A site that mixes hydrophobic side chains with charged ones sets a binder two chemical tasks: it must cover the nonpolar surface closely, and it must leave each nearby charge with either a partner or access to water. The target here, a DUF2732 family protein from Enterobacter, presents such a site on a largely helical surface.

Target sequence: MGGNGKRVAAMSDFQICEALGYAQAHHETKVYNTLSALLEQRQHAGTLRIAQGDCTAAALNVINEEKAKVKQ

The binder is a helical minibinder of 75 residues.

Starting sequence: MSPEEKELLAIAEAAERILRSPLPPIELIFYMVKFDIEGYELLDKAIKNGASKRVIRKIEDLIEYLADAFTEKLA

Modelled complex:
Amino acid sequence: MGGNGKRVAAMSDFQICEALGYAQAHHETKVYNTLSALLEQRQHAGTLRIAQGDCTAAALNVINEEKAKVKQ
Amino acid sequence: MSPEEKELLAIAEAAERILRSPLPPIELIFYMVKFDIEGYELLDKAIKNGASKRVIRKIEDLIEYLADAFTEKLA
Repeated sequence: MGGNGKRVAAMSDFQICEALGYAQAHHETKVYNTLSALLEQRQHAGTLRIAQGDCTAAALNVINEEKAKVKQ
Repeated sequence: MSPEEKELLAIAEAAERILRSPLPPIELIFYMVKFDIEGYELLDKAIKNGASKRVIRKIEDLIEYLADAFTEKLA
């Protein structure tokens, strides 16, 4: 059973949200699901600090940025 | 060497290439998670295939090393 306790402690909520966008843009489903599960764990534990809308905006910004690279 | 040890080496080599790269934090986080997934998938496979305790320990050591290395680079 894979635990990421050390990695969770090192990553801010904002960084995880950006990485979600990156994983989605690169079609990395396993990475996306792992990052999503980390955010859910923080929410359940009461330690999640980022608002859902701010997380969505961070992820979308990364998705749009990565899509712009492909269109060049 | 065993199949699991060959996979271990391949993961280690790929991860070292990333660790030496001047990547932004977002890509480092992505790869940190990706290699962690690969490490634990290899560990599960090795256990199911009956790999020796020596091989299992090497996989566990790699997982821990990579977690430390990526965390340090992100700091």

Every structure and outcome described here comes from computational prediction, with nothing measured by experiment. The starting binder meets the target mainly through its second helix. Each design makes one replacement in the working design, meaning the best binder so far, which at first is the starting sequence.

The first design carries p.Pro3Ala, and predicted affinity is essentially unchanged. The position lies at the beginning of the binder's first helix, where neither proline nor alanine keeps up any contact with the target. The two differ in backbone freedom, but that appears not to matter to the interface.

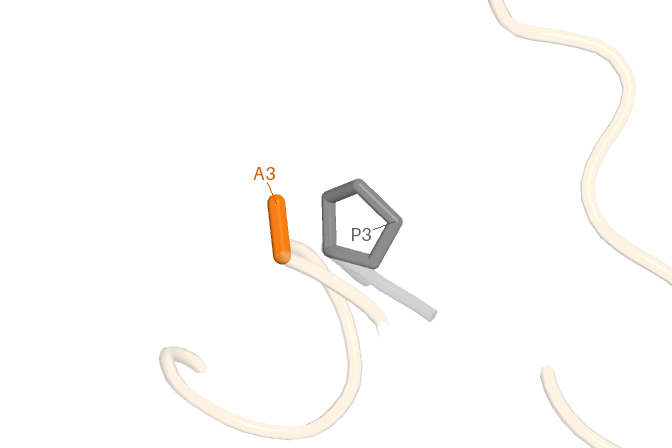
Close-up of p.Pro3Ala with the old side chain gray and the new one orange; target residues, blue in the close-ups, are too distant to appear here. Dashes in these pictures mark polar contacts in a single prediction; only those that persist from model to model count as bonds in the text.

With p.Ile26Leu, in the second helix, predicted affinity falls. Leucine lies against the same target residues as isoleucine: Glu18, Ala19, Tyr22 and Val62. Elsewhere, binder Ile29 loses target Ala19, while binder Glu27 gains a salt bridge to target Lys69 and binder Tyr40 reaches target Gly3. Moving the side chain's branch point may disturb the local fit, and the added contacts do not compensate.

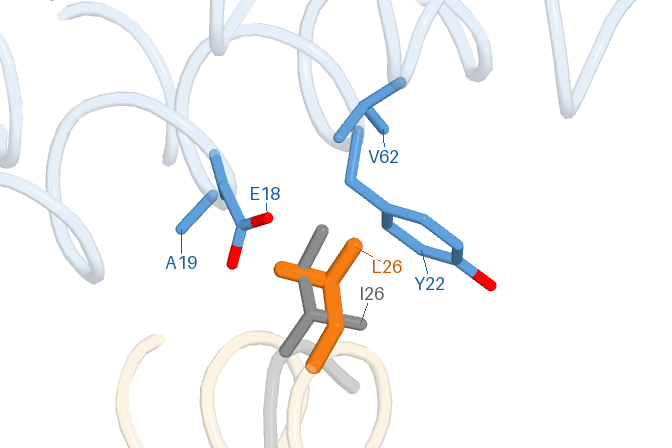
The p.Ile26Leu replacement beside target Glu18, Ala19, Tyr22 and Val62.

Predicted affinity is far lower after p.Phe30Trp. The binder's phenylalanine, in the middle of the second helix, sits among target Tyr22, Ala23, Glu28 and Val31. With tryptophan, the binder cannot be placed reliably on the target. A plausible inference is that the double ring is too large for the space.

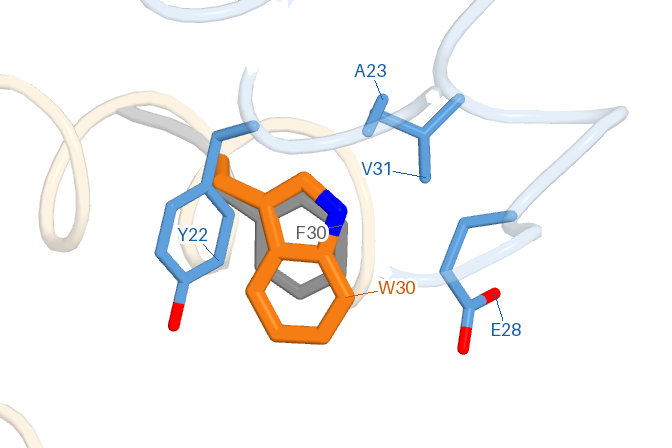
The p.Phe30Trp replacement with target Tyr22, Ala23, Glu28 and Val31.

At the neighboring position, p.Ile29Ala makes predicted affinity fall sharply. Isoleucine reaches target Met11, Gln15 and Ala19, whereas alanine only grazes Met11. Alanine suits a helix well, so the likely cost is the nonpolar surface that a lone methyl group cannot cover.

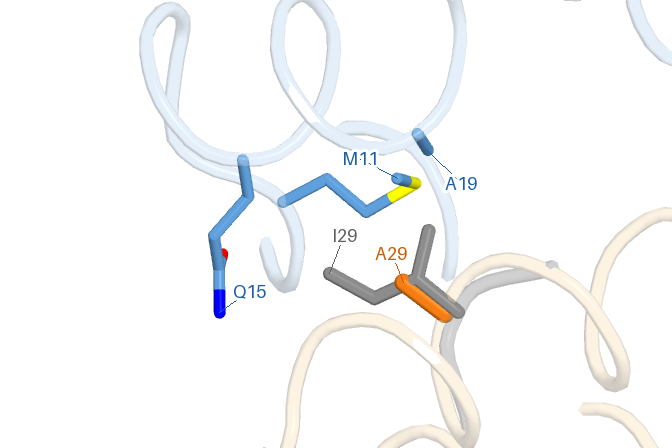
The p.Ile29Ala replacement near target Met11, Gln15 and Ala19.

The design with p.Glu27Gln has about the same predicted affinity as the working design. Glutamate rests against target Tyr22 and forms a hydrogen bond with it; glutamine keeps the contact without the bond. The salt bridge from binder Asp68 to target Lys6 also disappears. Neither polar interaction seems decisive, perhaps because water can substitute for the lost partners.

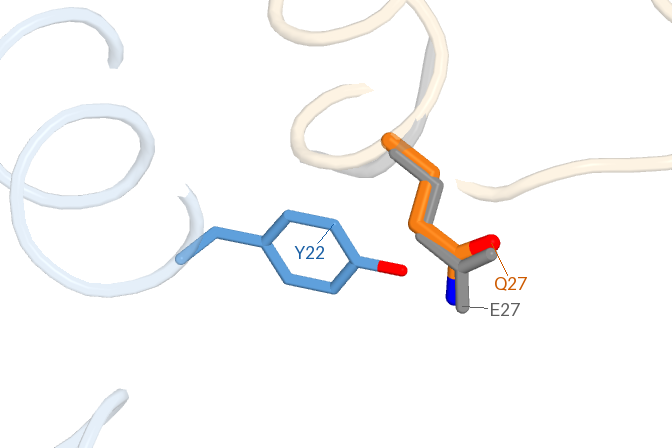
The p.Glu27Gln replacement next to target Tyr22.

After p.Leu9Gln, predicted affinity holds steady. This position in the first helix does not engage the target with either side chain, so exchanging a hydrocarbon for an amide leaves the interface chemistry as it is.

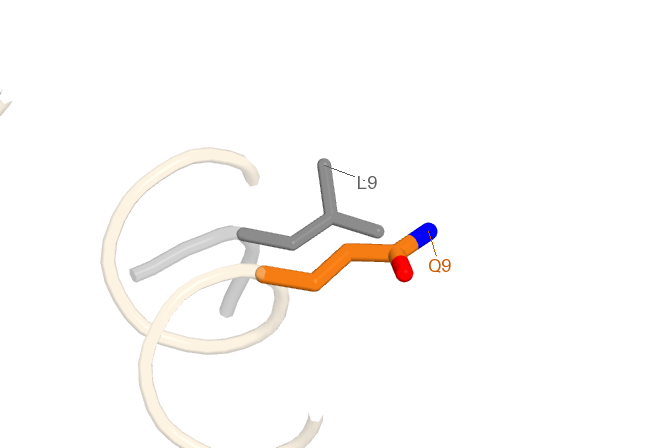
The p.Leu9Gln replacement, with no target residue near enough to draw.

When the replacement is p.Phe30Tyr, predicted affinity falls steeply. The arrangement of phenylalanine against target Tyr22, Ala23, Glu28 and Val31 gives way to a complex too uncertain to interpret. Tyrosine adds only a hydroxyl, but that group needs both room and a hydrogen-bonding partner. Together with the tryptophan result, this suggests a snug site that accepts extra bulk or polarity poorly.

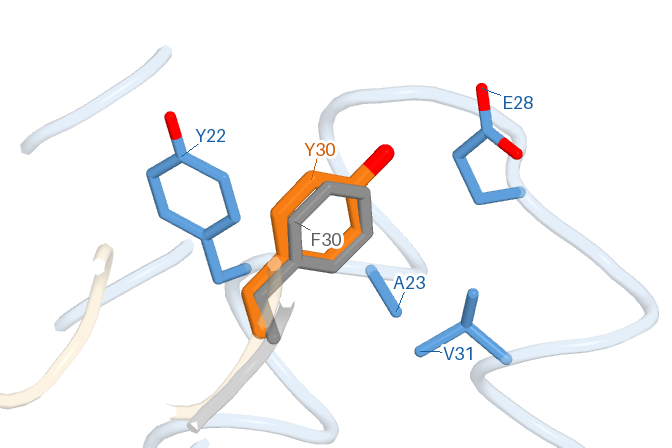
The p.Phe30Tyr replacement among target Tyr22, Ala23, Glu28 and Val31.

For p.Met32Gln, also in the second helix, predicted affinity is lower. Methionine lies along target Arg7 and Met11, while glutamine touches target Val8 instead, and binder Asp36 no longer rests against target Arg7. Although the two side chains are similar in length, an amide is probably a poorer match for a methionine and the hydrocarbon stem of an arginine.

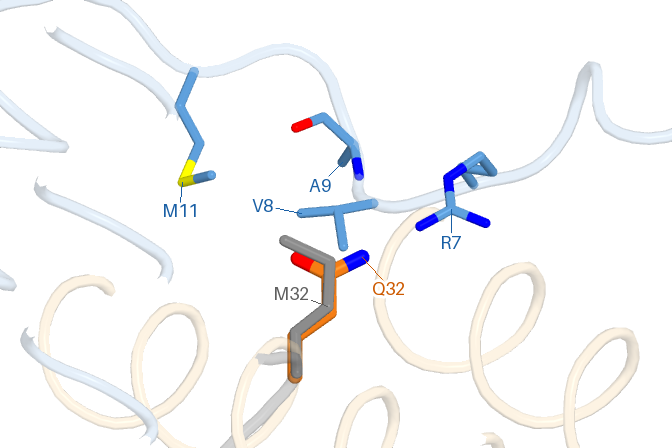
The p.Met32Gln replacement with target Arg7, Val8, Ala9 and Met11.

The next design, p.Val33Gln, has much lower predicted affinity. The binder's valine fits against target Val31, Thr34 and Leu35, a patch rich in methyl groups. The glutamine variant yields no dependable binding geometry. Its longer, polar side chain would presumably crowd this patch and shed water with little in return.

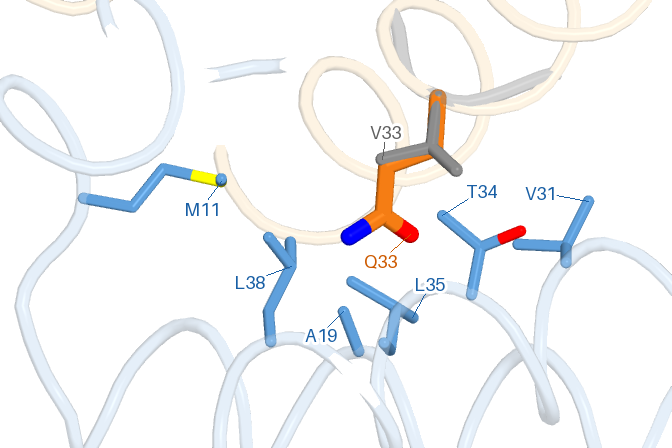
The p.Val33Gln variant laid onto the earlier design's pose, with target Met11, Ala19, Val31, Thr34, Leu35 and Leu38.

With p.Ala67Gly, in the third helix, predicted affinity rises greatly. Both alanine and glycine merely brush target Arg7, so the contact changes lie elsewhere. Binder Met32 and Val33 both gain target Val8, and Val33 also gains target Met11. Meanwhile, binder Ile26 loses target Val62, and binder Ile29 loses target Met11 and Ala19. Removing the methyl group may let the target's N-terminal region settle differently against the binder, although the contacts do not account for the size of the gain. This becomes the working design.

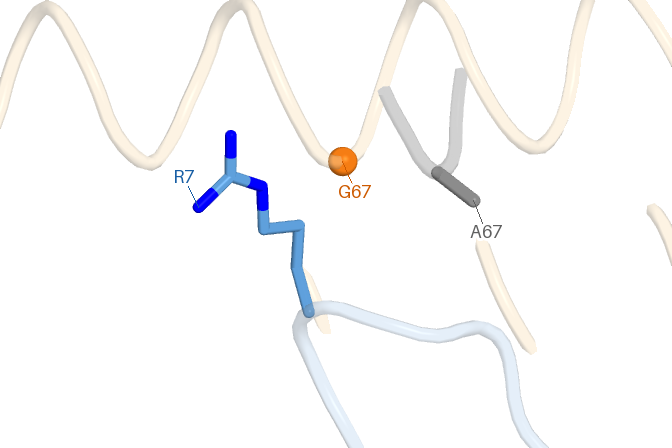
The p.Ala67Gly replacement beside target Arg7.

On that background, p.Glu41Ala brings a large fall in predicted affinity. The glutamate, in the second helix, forms a salt bridge with target Lys30; alanine makes no lasting contact, and binder Met32 also loses target Val8. This charge pair appears to matter far more than the one lost with p.Glu27Gln, so salt bridges need to be judged individually.

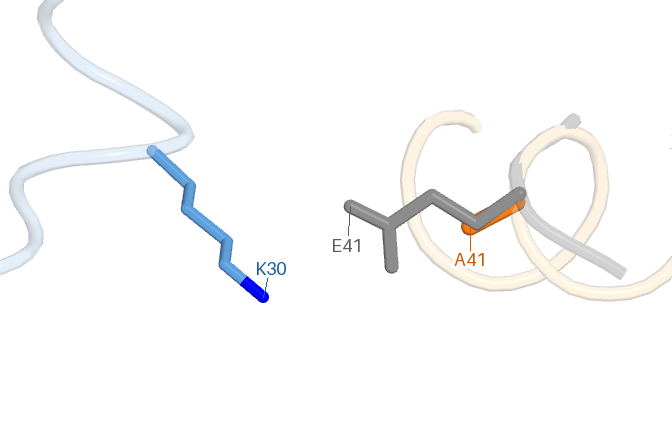
The p.Glu41Ala replacement near target Lys30.

Predicted affinity falls with p.Gly67Asp. Where glycine only skims target Arg7, aspartate lies against target Gly3. Binder Ile29 recovers target Met11 and Ala19, but binder Val33 trades target Val8 and Met11 for Thr34, and binder Asp36 loses target Val8. The rearrangement seen with glycine is thus partly reversed. Since both alanine and aspartate trail glycine, having no side chain here seems to be the advantage, and Gly67 stays.

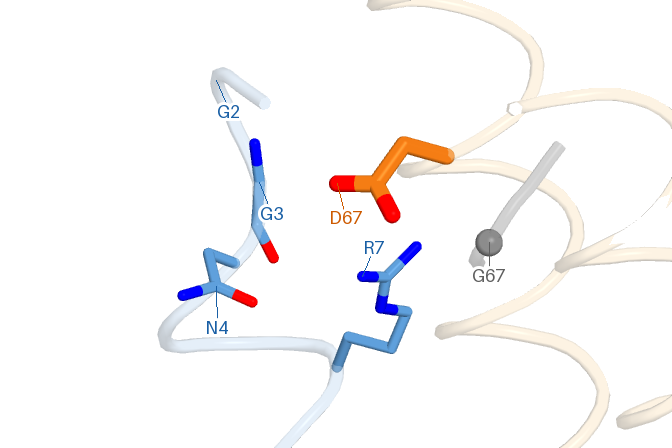
The p.Gly67Asp replacement with target Gly2, Gly3, Asn4 and Arg7.

For p.Ile26His, predicted affinity is higher. In the working design, isoleucine touches only target Glu18 and Tyr22; histidine reaches Ala19 and Val62 as well, and the binder shifts on the target. Binder Pro25 now meets target Gln15, and binder Glu27 gains a hydrogen bond to target Tyr22 while approaching the like charge of target Glu66. Binder Met32 loses target Arg7 and Val8, and binder Val33 also loses that valine.

Leucine touches the same target residues in the earlier design yet lowers predicted affinity, so reaching them is not sufficient. The flat, partly polar ring of histidine may better suit a patch that includes a tyrosine and a glutamate, or the benefit may come from the shift. The working design now carries both His26 and Gly67.

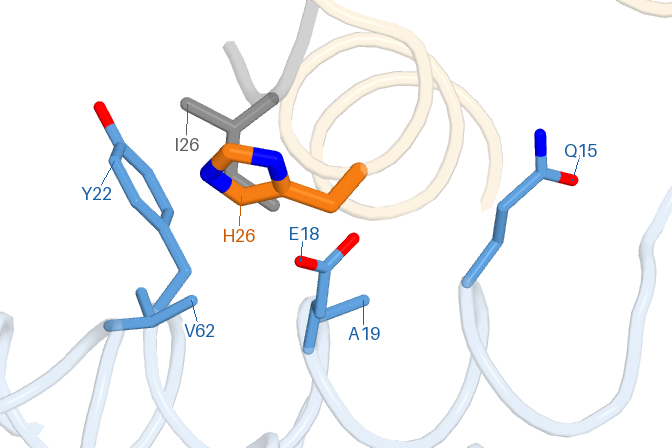
The p.Ile26His replacement among target Gln15, Glu18, Ala19, Tyr22 and Val62.

In the third helix, p.Thr71Ser leaves predicted affinity about level. Threonine rests against target Lys6 and Arg7. Serine keeps the lysine contact and forms a hydrogen bond to the arginine's backbone, while binder Met32 regains target Arg7. These gains may simply offset the lost methyl group, and the replacement is not carried forward.

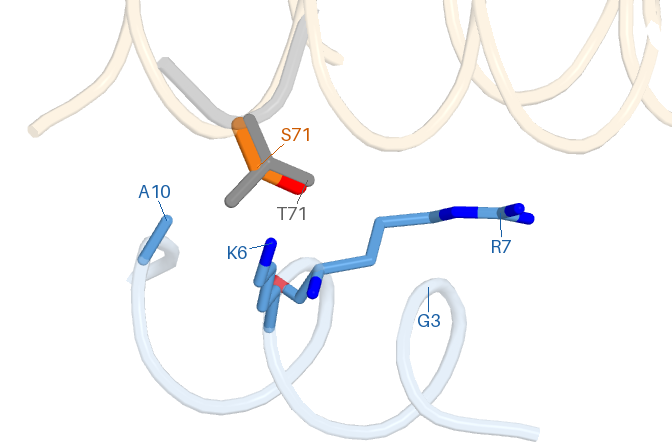
The p.Thr71Ser replacement with target Gly3, Lys6, Arg7 and Ala10.

Predicted affinity scarcely moves with p.Glu60Ile. Neither residue at this position in the third helix maintains contact with the target. Added hydrophobic surface apparently offers nothing without a partner to cover, and the working design keeps glutamate.

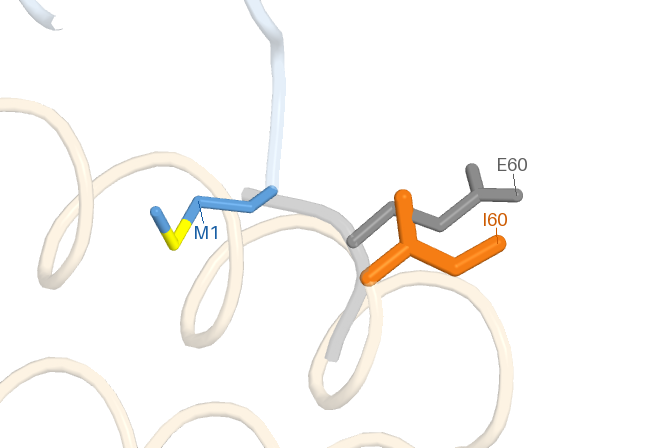
The p.Glu60Ile replacement, shown with target Met1.

Near the binder's C terminus, p.Leu74Glu gives far lower predicted affinity. Leucine makes only glancing contact with target Ala10 and Met11, as glutamate does with target Met11 and Gln15. The loss comes despite new hydrogen bonds from binder Asp36 to target Asn4 and from the backbone of binder Gly67 to target Arg7. The contacts leave this result unexplained. A charge may be costly beside the nonpolar patch, or leucine may help hold the binder's own helices together.

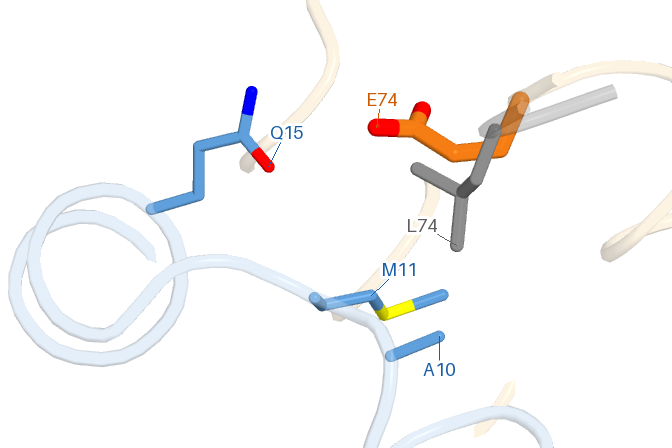
The p.Leu74Glu replacement near target Ala10, Met11 and Gln15.

With p.Lys34Ile, in the second helix, predicted affinity is much the same. Lysine forms a salt bridge with target Glu28 and leans on target Val31; isoleucine touches both without pairing charges. Nonpolar contact seems to make up for the salt bridge, but with no clear gain, lysine remains.

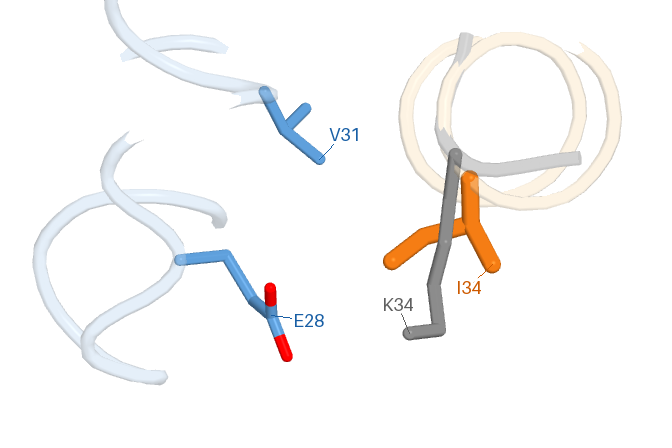
The p.Lys34Ile replacement beside target Glu28 and Val31.

The best design overall combines p.Ala67Gly and p.Ile26His. Its predicted affinity is far higher than that of the starting binder, and its interface is modelled with confidence.

Final sequence: MSPEEKELLAIAEAAERILRSPLPPHELIFYMVKFDIEGYELLDKAIKNGASKRVIRKIEDLIEYLGDAFTEKLA

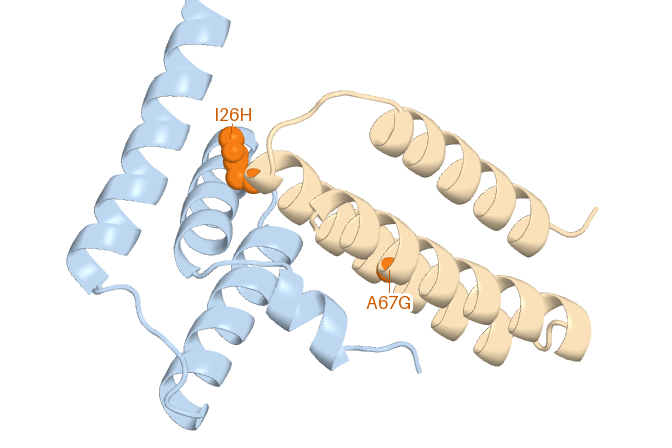
The whole final complex, with the target pale blue, the binder pale orange and the side chains that differ from the start as orange spheres.

Against this target, the predictions favor a closely fitted nonpolar face on the binder's second helix. Phe30 supplies a plain aromatic ring among target Tyr22, Ala23, Glu28 and Val31. Ile29 supplies enough hydrocarbon to reach target Met11, Gln15 and Ala19, Met32 a flexible nonpolar chain against target Met11, and Val33 a compact one against target Val31, Thr34 and Leu35. Binder Ile37 continues this face, though no design tests it. Around it, the predictions favor a binder with histidine at position 26, an acidic residue at 41 to pair with target Lys30, glycine at 67 and leucine at 74.

Binder positions 3, 9, 27, 34, 60 and 71 each tolerate the one replacement tried, without clear benefit. The changes to avoid, by these predictions, are a larger or hydroxylated ring at 30, truncation to alanine at 29 or 41, an amide at 32 or 33, leucine at 26, a side chain at 67 and a negative charge at 74.